# Changing a nanobody against a Psychrobacter DUF3969 protein

The target is a DUF3969 domain-containing protein from Psychrobacter, possibly a single domain of it. All structures here are computed, and all binding changes are a model's assessment of those structures, not measurements.

Target sequence: MNSNDMIVSTFLIGIIRLLRLGEISIDQAHFLIFCPGALSRIEENNDLKGLAPIITQALELEDILSILGIEKYQQELTQLEQILVKRLTFDGHEFL

Starting nanobody: QVQLQESGGGLVAAGGSLRLSCAASGNILSTYVMGWYRQAPGKERELVASILVSGFTYYADSVKGRFTISRDNAKNTVYLAMASLKPEDTAVYYCAAALLGRGYRRLLQRLRADYWGQGTQVTVSS

A model of the two together, with the target as the first chain:
């Protein structure tokens, strides 16, 4: 894992944690990073394209909240955080 | 441009089953929320099922337990398996797609899909 991937991965963990705590809204997260334009830029960047599946999953968080409710939404947030943390630790970095 | 082509409609007796297919041009199932609508004569078009890119599904109460939406990303195709069909299910069925990032919410807002198929007729005889 390169340093750009580690920086963006850490940023995403922060955003997801703030969402879990209710400190930011899903609208704010969509404005910052969870949008189709950001996904396109990540897919085109060789340093970051490994994050594309995670961003794709995050782009559906608001729809999951609407269909399945707050409990499932919180479970999805927890799962995304766990994926990102394991990604950092499995690549041999004891970053988190 | 995405094109959506439905198939699998037809005439079926009450209690019977059909499977509708929606073939999409281009590799779009990884970034679009897909849905099935229906429009019966004299009624408004309604969303009957949708499937998120993540695989989570929505069903209208009128079809829950009888219809199943699914997708095959390798074939770029979405399906609607319809069982225990009733005369009230008689309608033109449409496939629709909305770009991910509130895609399901846009499908709920009738006529807000990015792409529509041409429709396939399902007729359930009593």
């Amino acid at each position: 894992m390169n340093s750009n991937d580690m920086i963006v991965s850490t940023f995403l963990i922060g955003i997801i944690r703030l969402l879990r705590l209710g400190e930011i809204s899903i609208d704010q997260a969509h404005f910052l990073i969870f949008c189709p334009g950001a996904l396109s830029r990540i897919e085109e960047n060789n340093d970051l394209k490994g994050l594309a599946p995670i961003i794709t999953q995050a782009l559906e968080l608001e729809d999951i909240l609407s269909i399945l409710g707050i409990e499932k939404y919180q479970q999805e947030l927890t799962q995304l955080e766990q994926i990102l943390v394991k990604r950092l630790t499995f690549d041999g970095h004891e970053f988190l | 441009q995405v094109q959506l082509q439905e198939s699998g409609g037809g005439l079926v007796a009450a209690g019977g089953s059909l499977r509708l297919s929606c073939a999409a041009s281009g590799n779009i199932l990884s970034t679009y929320v897909m849905g099935w609508y229906r429009q019966a004569p004299g009624k408004e078009r309604e969303l009957v099922a949708s499937i998120l890119v993540s695989g989570f599904t929505y069903y209208a109460d009128s079809v829950k337990g009888r219809f199943t939406i699914s997708r095959d990303n390798a074939k770029n195709t979405v399906y609607l398996a319809m069982a225990s069909l009733k005369p009230e299910d008689t309608a033109v069925y449409y496939c629709a797609a909305a770009l991910l990032g509130r895609g399901y919410r846009r499908l709920l807002q009738r006529l807000r899909a990015d792409y529509w198929g041409q429709g396939t007729q399902v007729t359930v005889s009593s």

Numbering runs sequentially along each chain, without an antibody scheme. The nanobody sits on a largely helical, acidic surface. Its CDR2 loop meets target Glu60 and the hydrophobic Ile64, Ile67 and Leu68, while CDR3 reaches target Asp27, Pro36, Leu59, Glu62 and Asp63. Each step alters the nanobody and is compared with the parent sequence, the best design so far.

## Step 1: L52A

Leu52 in CDR2 rests against target Glu60, Asp63 and Ile67. For the L52A variant, predicted affinity relative to the parent sequence falls sharply. No reliable binding arrangement emerges, probably because a methyl group cannot fill the space leucine occupies.

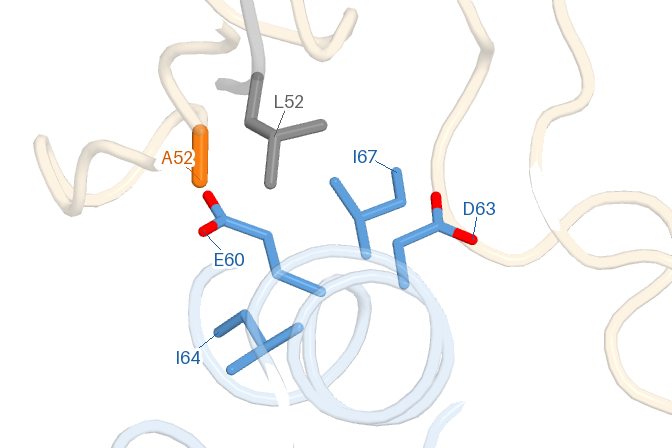
L52A near target Glu60, Asp63 and Ile67, with the old side chain gray, the new one orange and target residues blue. These views use one predicted model apiece and draw its polar contacts as dashes; the text goes by what most predictions agree on, which may be fewer bonds.

## Step 2: G101P + R102I + R105V

In CDR3, Gly101 grazes target His30 and Leu59. Arg102 forms salt bridges with target Asp27 and Glu62, while Arg105 pairs with Glu62 and hydrogen-bonds to Asp63 and Ser66. For predicted binding, the combination is strongly detrimental. The model cannot place it confidently. Removing two positive charges beside acidic residues is a plausible cause, though proline may also distort the loop.

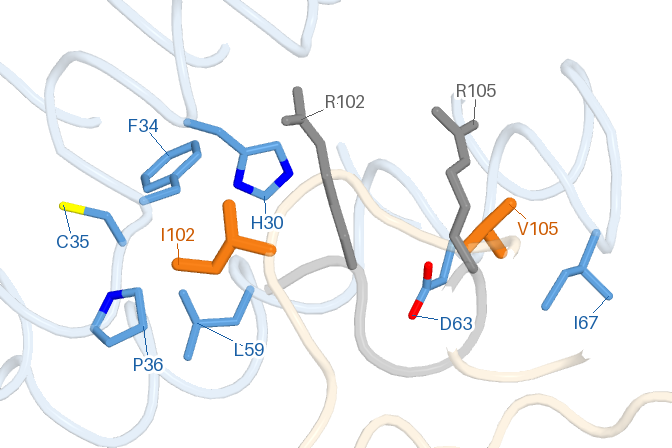
R102I and R105V, with target His30, Pro36, Leu59 and Asp63.

## Step 3: S54K + L100I + Y104F

Ser54 hydrogen-bonds to target Glu60, Leu100 lies against Leu59 and Glu60, and Tyr104 contacts Asp63, Ser66 and Ile67. The variant is predicted to bind better and becomes the parent sequence.

Lys54 keeps the backbone bond to Glu60 and gains a salt bridge with target Glu76. Ile100 adds contact with target Thr56, while Phe104 gives up Ser66 but retains Asp63 and Ile67. Both charge pairing and packing may help, and the credit cannot be divided.

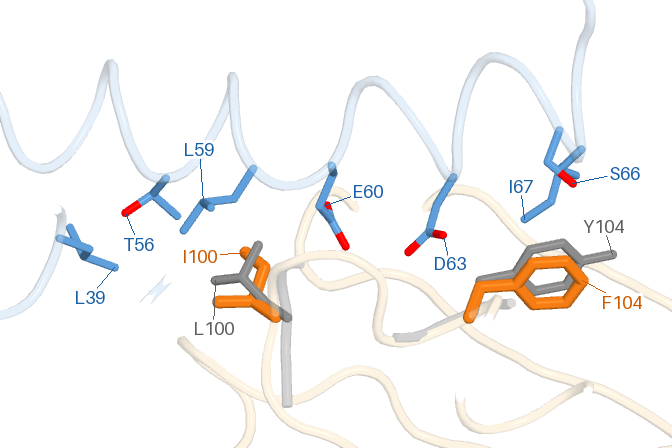
L100I and Y104F, with target Thr56, Leu59, Glu60, Asp63 and Ile67.

## Step 4: G101A + G103F + F104K

Gly101 brushes target Pro36 and Leu59. Gly103 and Phe104 make backbone hydrogen bonds to target Asp63, and the ring lies against Ile67. These changes are expected to disfavor complex formation heavily. No dependable pose is found. Replacing the glycines may strain or crowd the loop, and lysine is a poor substitute for a ring beside isoleucine.

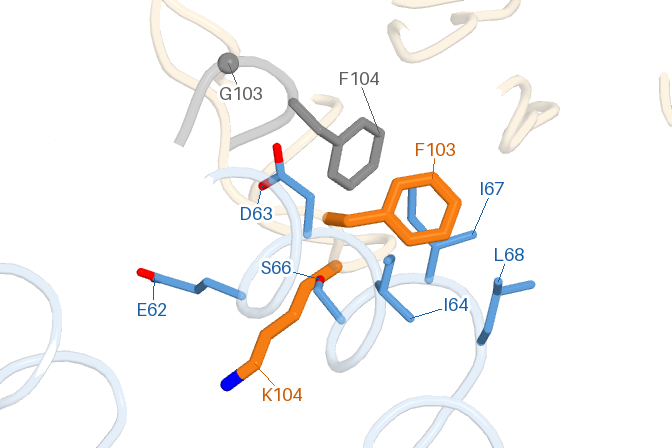
F104K and G103F laid onto the earlier design's pose, near target Glu62, Asp63 and Ile67.

## Step 5: L52F + F56Y + F104I

Leu52 and Phe104 both touch target Asp63 and Ile67, while Phe56 covers Ile64, Leu68 and Lys72. The variant is predicted to bind much worse.

Phe52 reaches more of the target and Tyr56 hydrogen-bonds to Glu76, but the nanobody shifts. Ile104 only skims Glu62, and Arg102 loses both salt bridges. New backbone bonds from Gly101 and Gly103 apparently cannot make up for the displaced CDR3 contacts.

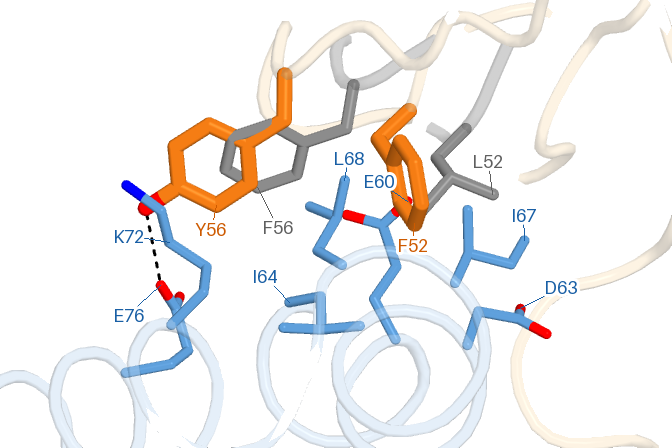
L52F and F56Y, with target Ile64, Ile67, Leu68 and Glu76.

## Step 6: V33H + I100H + G103N

Val33 in CDR1 lightly touches target Glu60 and Asp63, Ile100 sits against Thr56, Leu59 and Glu60, and the Gly103 backbone bonds to Asp63. Computed affinity drops steeply. The variant has no trustworthy placement, perhaps because larger polar side chains fit poorly in these spaces.

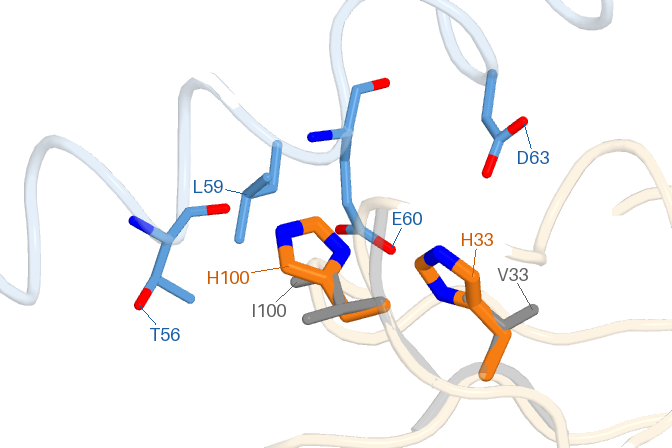
I100H and V33H laid onto the earlier design's pose, near target Thr56, Leu59, Glu60 and Asp63.

## Step 7: F56L + R102L + F104S

Phe56 and Phe104 cover the target's Ile64, Ile67 and Leu68 patch, and Arg102 pairs with Asp27 and Glu62. For modelled binding, this set is very harmful. The complex cannot be predicted with confidence. Two rings and a charge disappear together, and any of these losses could be responsible.

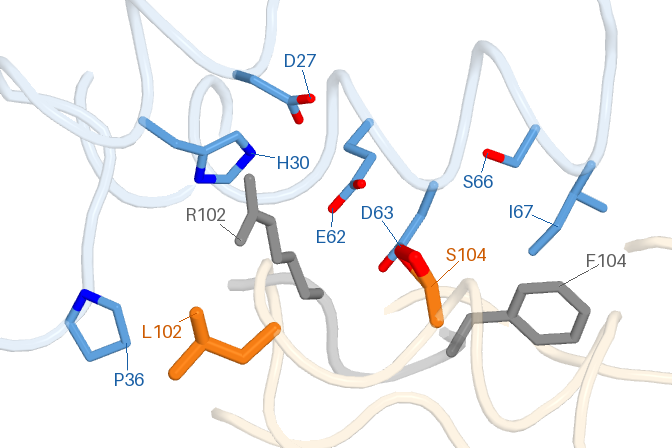
R102L and F104S, with target Asp27, Glu62, Asp63 and Ile67.

## Step 8: F56I + T57F + Y58M

In CDR2, Phe56 contacts target Ile64, Leu68 and Lys72, Thr57 grazes Ile67, and Tyr58 leans on Ile67. The variant is expected to bind far worse. Ile56 retains Ile64 and Leu68 but loses Lys72, and neither Phe57 nor Met58 holds a lasting contact. Hydrophobicity alone seems insufficient here without the right shape.

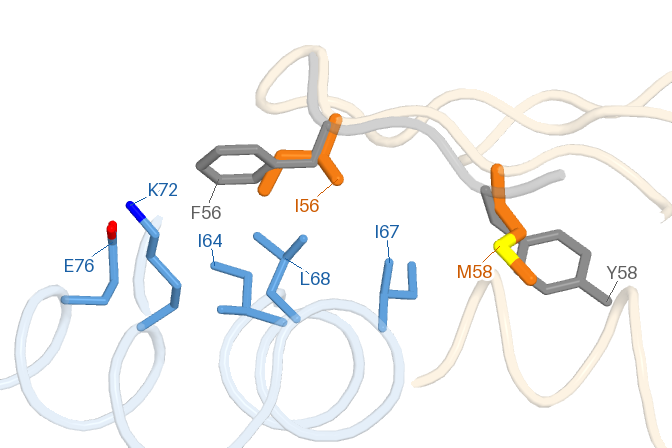
F56I and Y58M, with target Ile64, Ile67, Leu68 and Lys72.

## Step 9: G101K

Gly101 has only marginal contact with target Pro36 and Leu59. G101K is predicted to disfavor complex formation by a wide margin. No convincing pose results. Although the wider surface is acidic, these immediate neighbors are nonpolar and may accommodate a charge poorly.

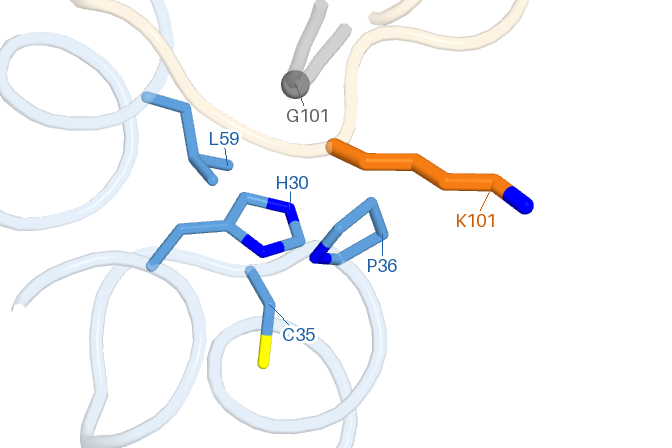
G101K laid onto the earlier design's pose, near target His30, Cys35, Pro36 and Leu59.

## Step 10: R105K

Arg105 makes a salt bridge with target Glu62 and a backbone hydrogen bond to Asp63. The R105K variant is expected to bind about as well, and the parent sequence stays. Lysine keeps the salt bridge but loses the backbone bond, suggesting that positive charge matters more than the exact side chain.

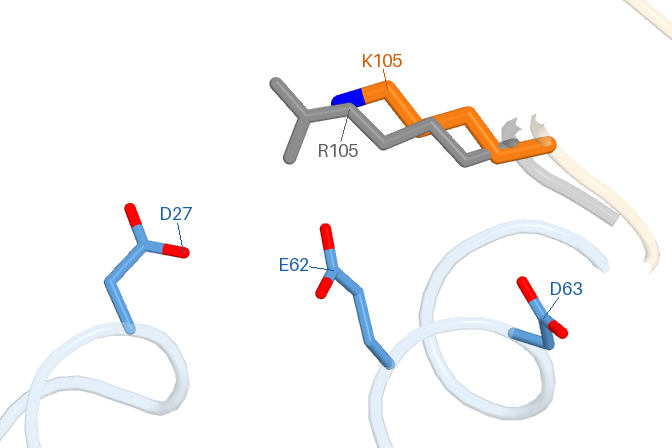
R105K, with target Asp27, Glu62 and Asp63.

## Step 11: G101Y

Gly101, lacking a side chain, still only brushes target Pro36 and Leu59. For G101Y, predicted affinity rises, and the change is carried forward.

Tyr101 settles against target His30, Cys35 and Pro36. Arg102 gains a backbone-to-backbone hydrogen bond with target Leu59, while Leu99 loses its contact with Pro36. A flat ring plausibly suits the histidine and proline rings better than lysine does, covering surface that glycine leaves open.

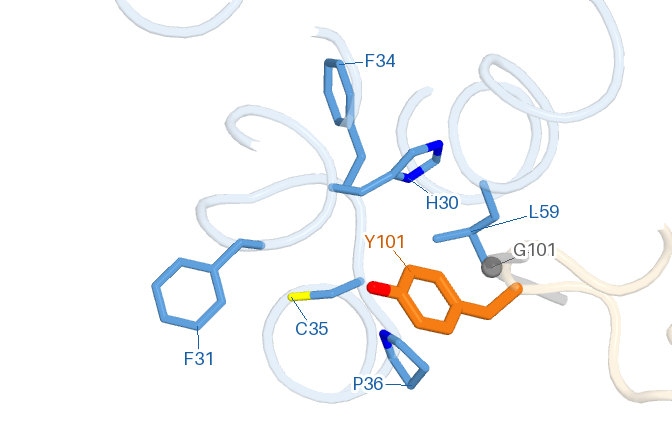
G101Y, with target His30, Cys35, Pro36 and Leu59.

## Step 12: Y101T

Tyr101 now lies against target His30, Cys35 and Pro36. For predicted binding, Y101T is severely detrimental. The model finds no secure placement. Threonine is probably too short to replace the ring, and its branching may hinder a loop shape that glycine permits.

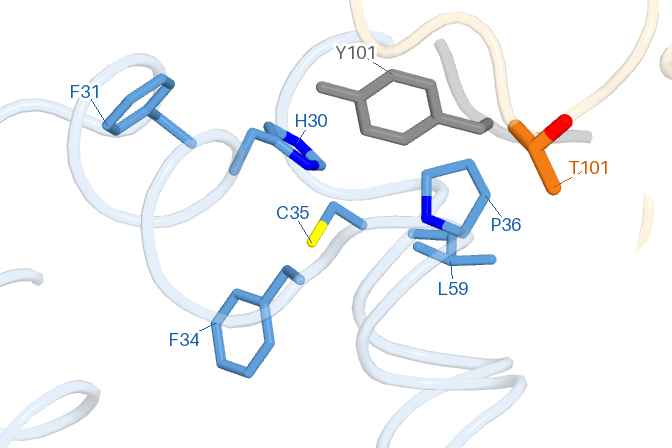
Y101T, with target His30, Cys35 and Pro36.

## Step 13: Y58R

Tyr58 rests on target Ile67. The Y58R variant is predicted to bind much worse. Its position on the target becomes uncertain. As with Lys101, a positive charge seems unhelpful where the local partner is hydrophobic.

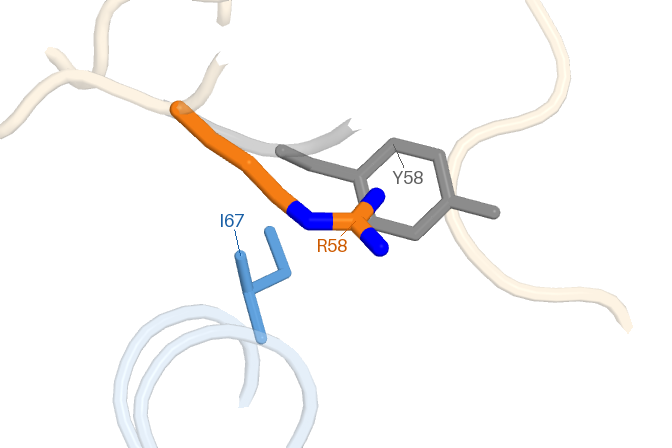
Y58R beside target Ile67.

## Step 14: V33T + L99P + Y101T

Val33 grazes target Glu60, Leu99 has no persistent contact, and Tyr101 covers His30, Cys35 and Pro36. The combination is expected to disfavor complex formation strongly. No well-defined complex emerges. Y101T does the same alone, so it could account for the loss.

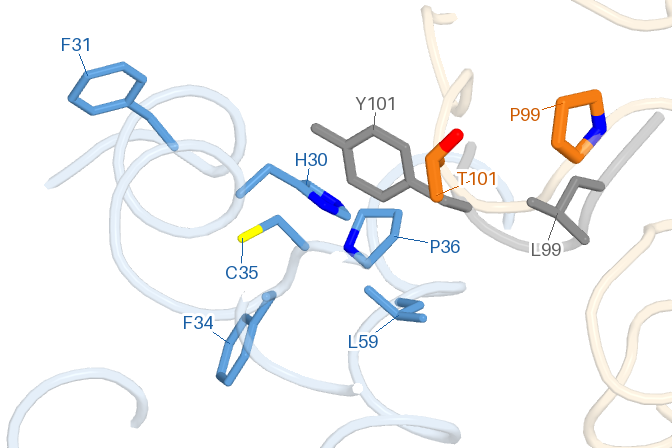
Y101T and L99P, with target His30, Cys35 and Pro36.

## Step 15: V33T + L99P + L111E

Val33 is only just in reach of target Glu60, and neither Leu99 nor Leu111 in CDR3 consistently touches the target. This variant is predicted to bind better and becomes the parent sequence.

Thr33 still grazes Glu60, while Pro99 and Glu111 make no stable contact, so the contacts do not explain the gain. An effect on loop shape is possible, but no individual change can be credited.

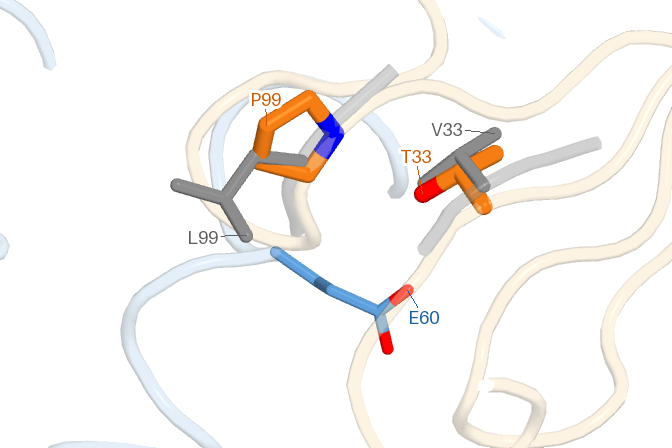
V33T and L99P, with target Glu60.

## Step 16: I100H

Ile100 contacts target Thr56, Leu59 and Glu60. For I100H, computed affinity falls. His100 keeps Leu59 and Glu60 but loses Thr56, and a new hydrogen bond from Lys54 to target Gln79 does not offset the change. An aliphatic side chain appears to fit better than a polar ring.

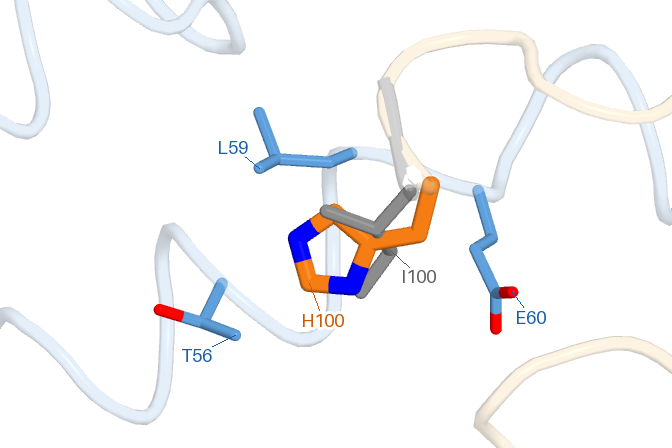
I100H, with target Thr56, Leu59 and Glu60.

## Step 17: Y101G

Tyr101 again sits against target His30, Cys35 and Pro36. For modelled binding, Y101G is highly detrimental. Glycine merely brushes target Leu59, and Arg102 loses its backbone bond to that residue. That bond arrives and leaves with the tyrosine, suggesting that the ring also positions the loop.

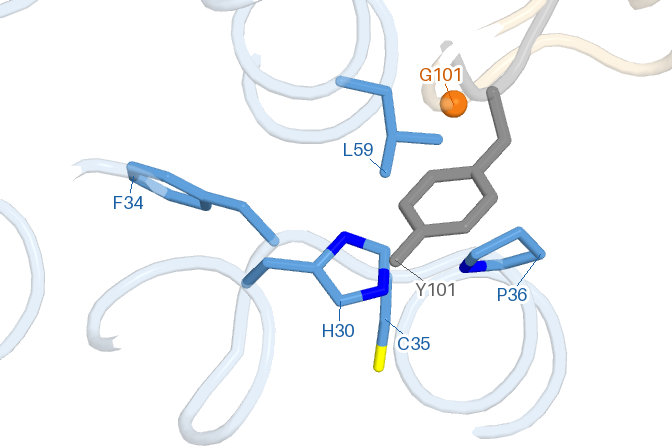
Y101G, with target His30, Cys35, Pro36 and Leu59.

## The best design and what the target favors

The best design comes from step 15 and carries V33T + S54K + L99P + L100I + G101Y + Y104F + L111E. It is predicted to bind far better than the start, with a confidently modelled interface.

Final nanobody: QVQLQESGGGLVAAGGSLRLSCAASGNILSTYTMGWYRQAPGKERELVASILVKGFTYYADSVKGRFTISRDNAKNTVYLAMASLKPEDTAVYYCAAAPIYRGFRRLLQRERADYWGQGTQVTVSS

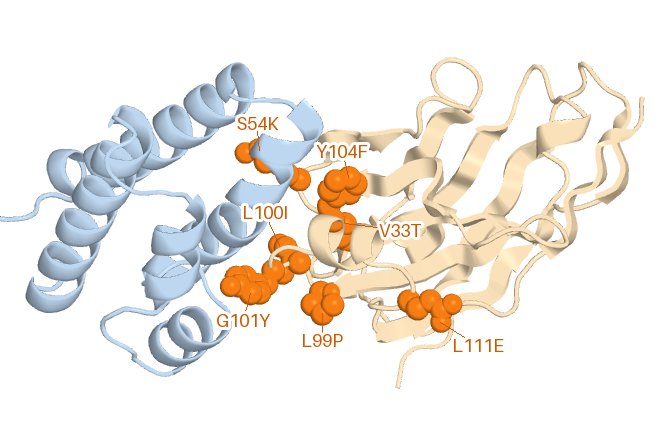
The final complex, with the target pale blue, the nanobody pale orange and side chains that differ from the start as orange spheres.

The predictions favor hydrophobic cover of target Ile64, Ile67 and Leu68, supplied by nanobody Leu52 and the rings of Phe56, Tyr58 and Phe104. They also favor an aliphatic residue at 100 beside target Thr56 and Leu59, and tyrosine at 101 against His30, Cys35 and Pro36. Single changes support the choices at 52, 58, 100 and 101, while the evidence at 56 and 104 comes from combinations.

Positive charges are favored where they meet an acid directly: nanobody Lys54 with target Glu76, and Arg102 and Arg105 with Asp27 and Glu62. Lysine serves about equally at 105. Backbone bonds from positions 53 and 54 to target Glu60, and from 103 to 105 to Asp63, complete the interface.

The predictions argue against alanine at 52, positive charge at 58 or 101, histidine at 100, and small residues at 101. Combinations that replace Gly103 or remove the charge at 102 also fare badly, though neither change is tested alone.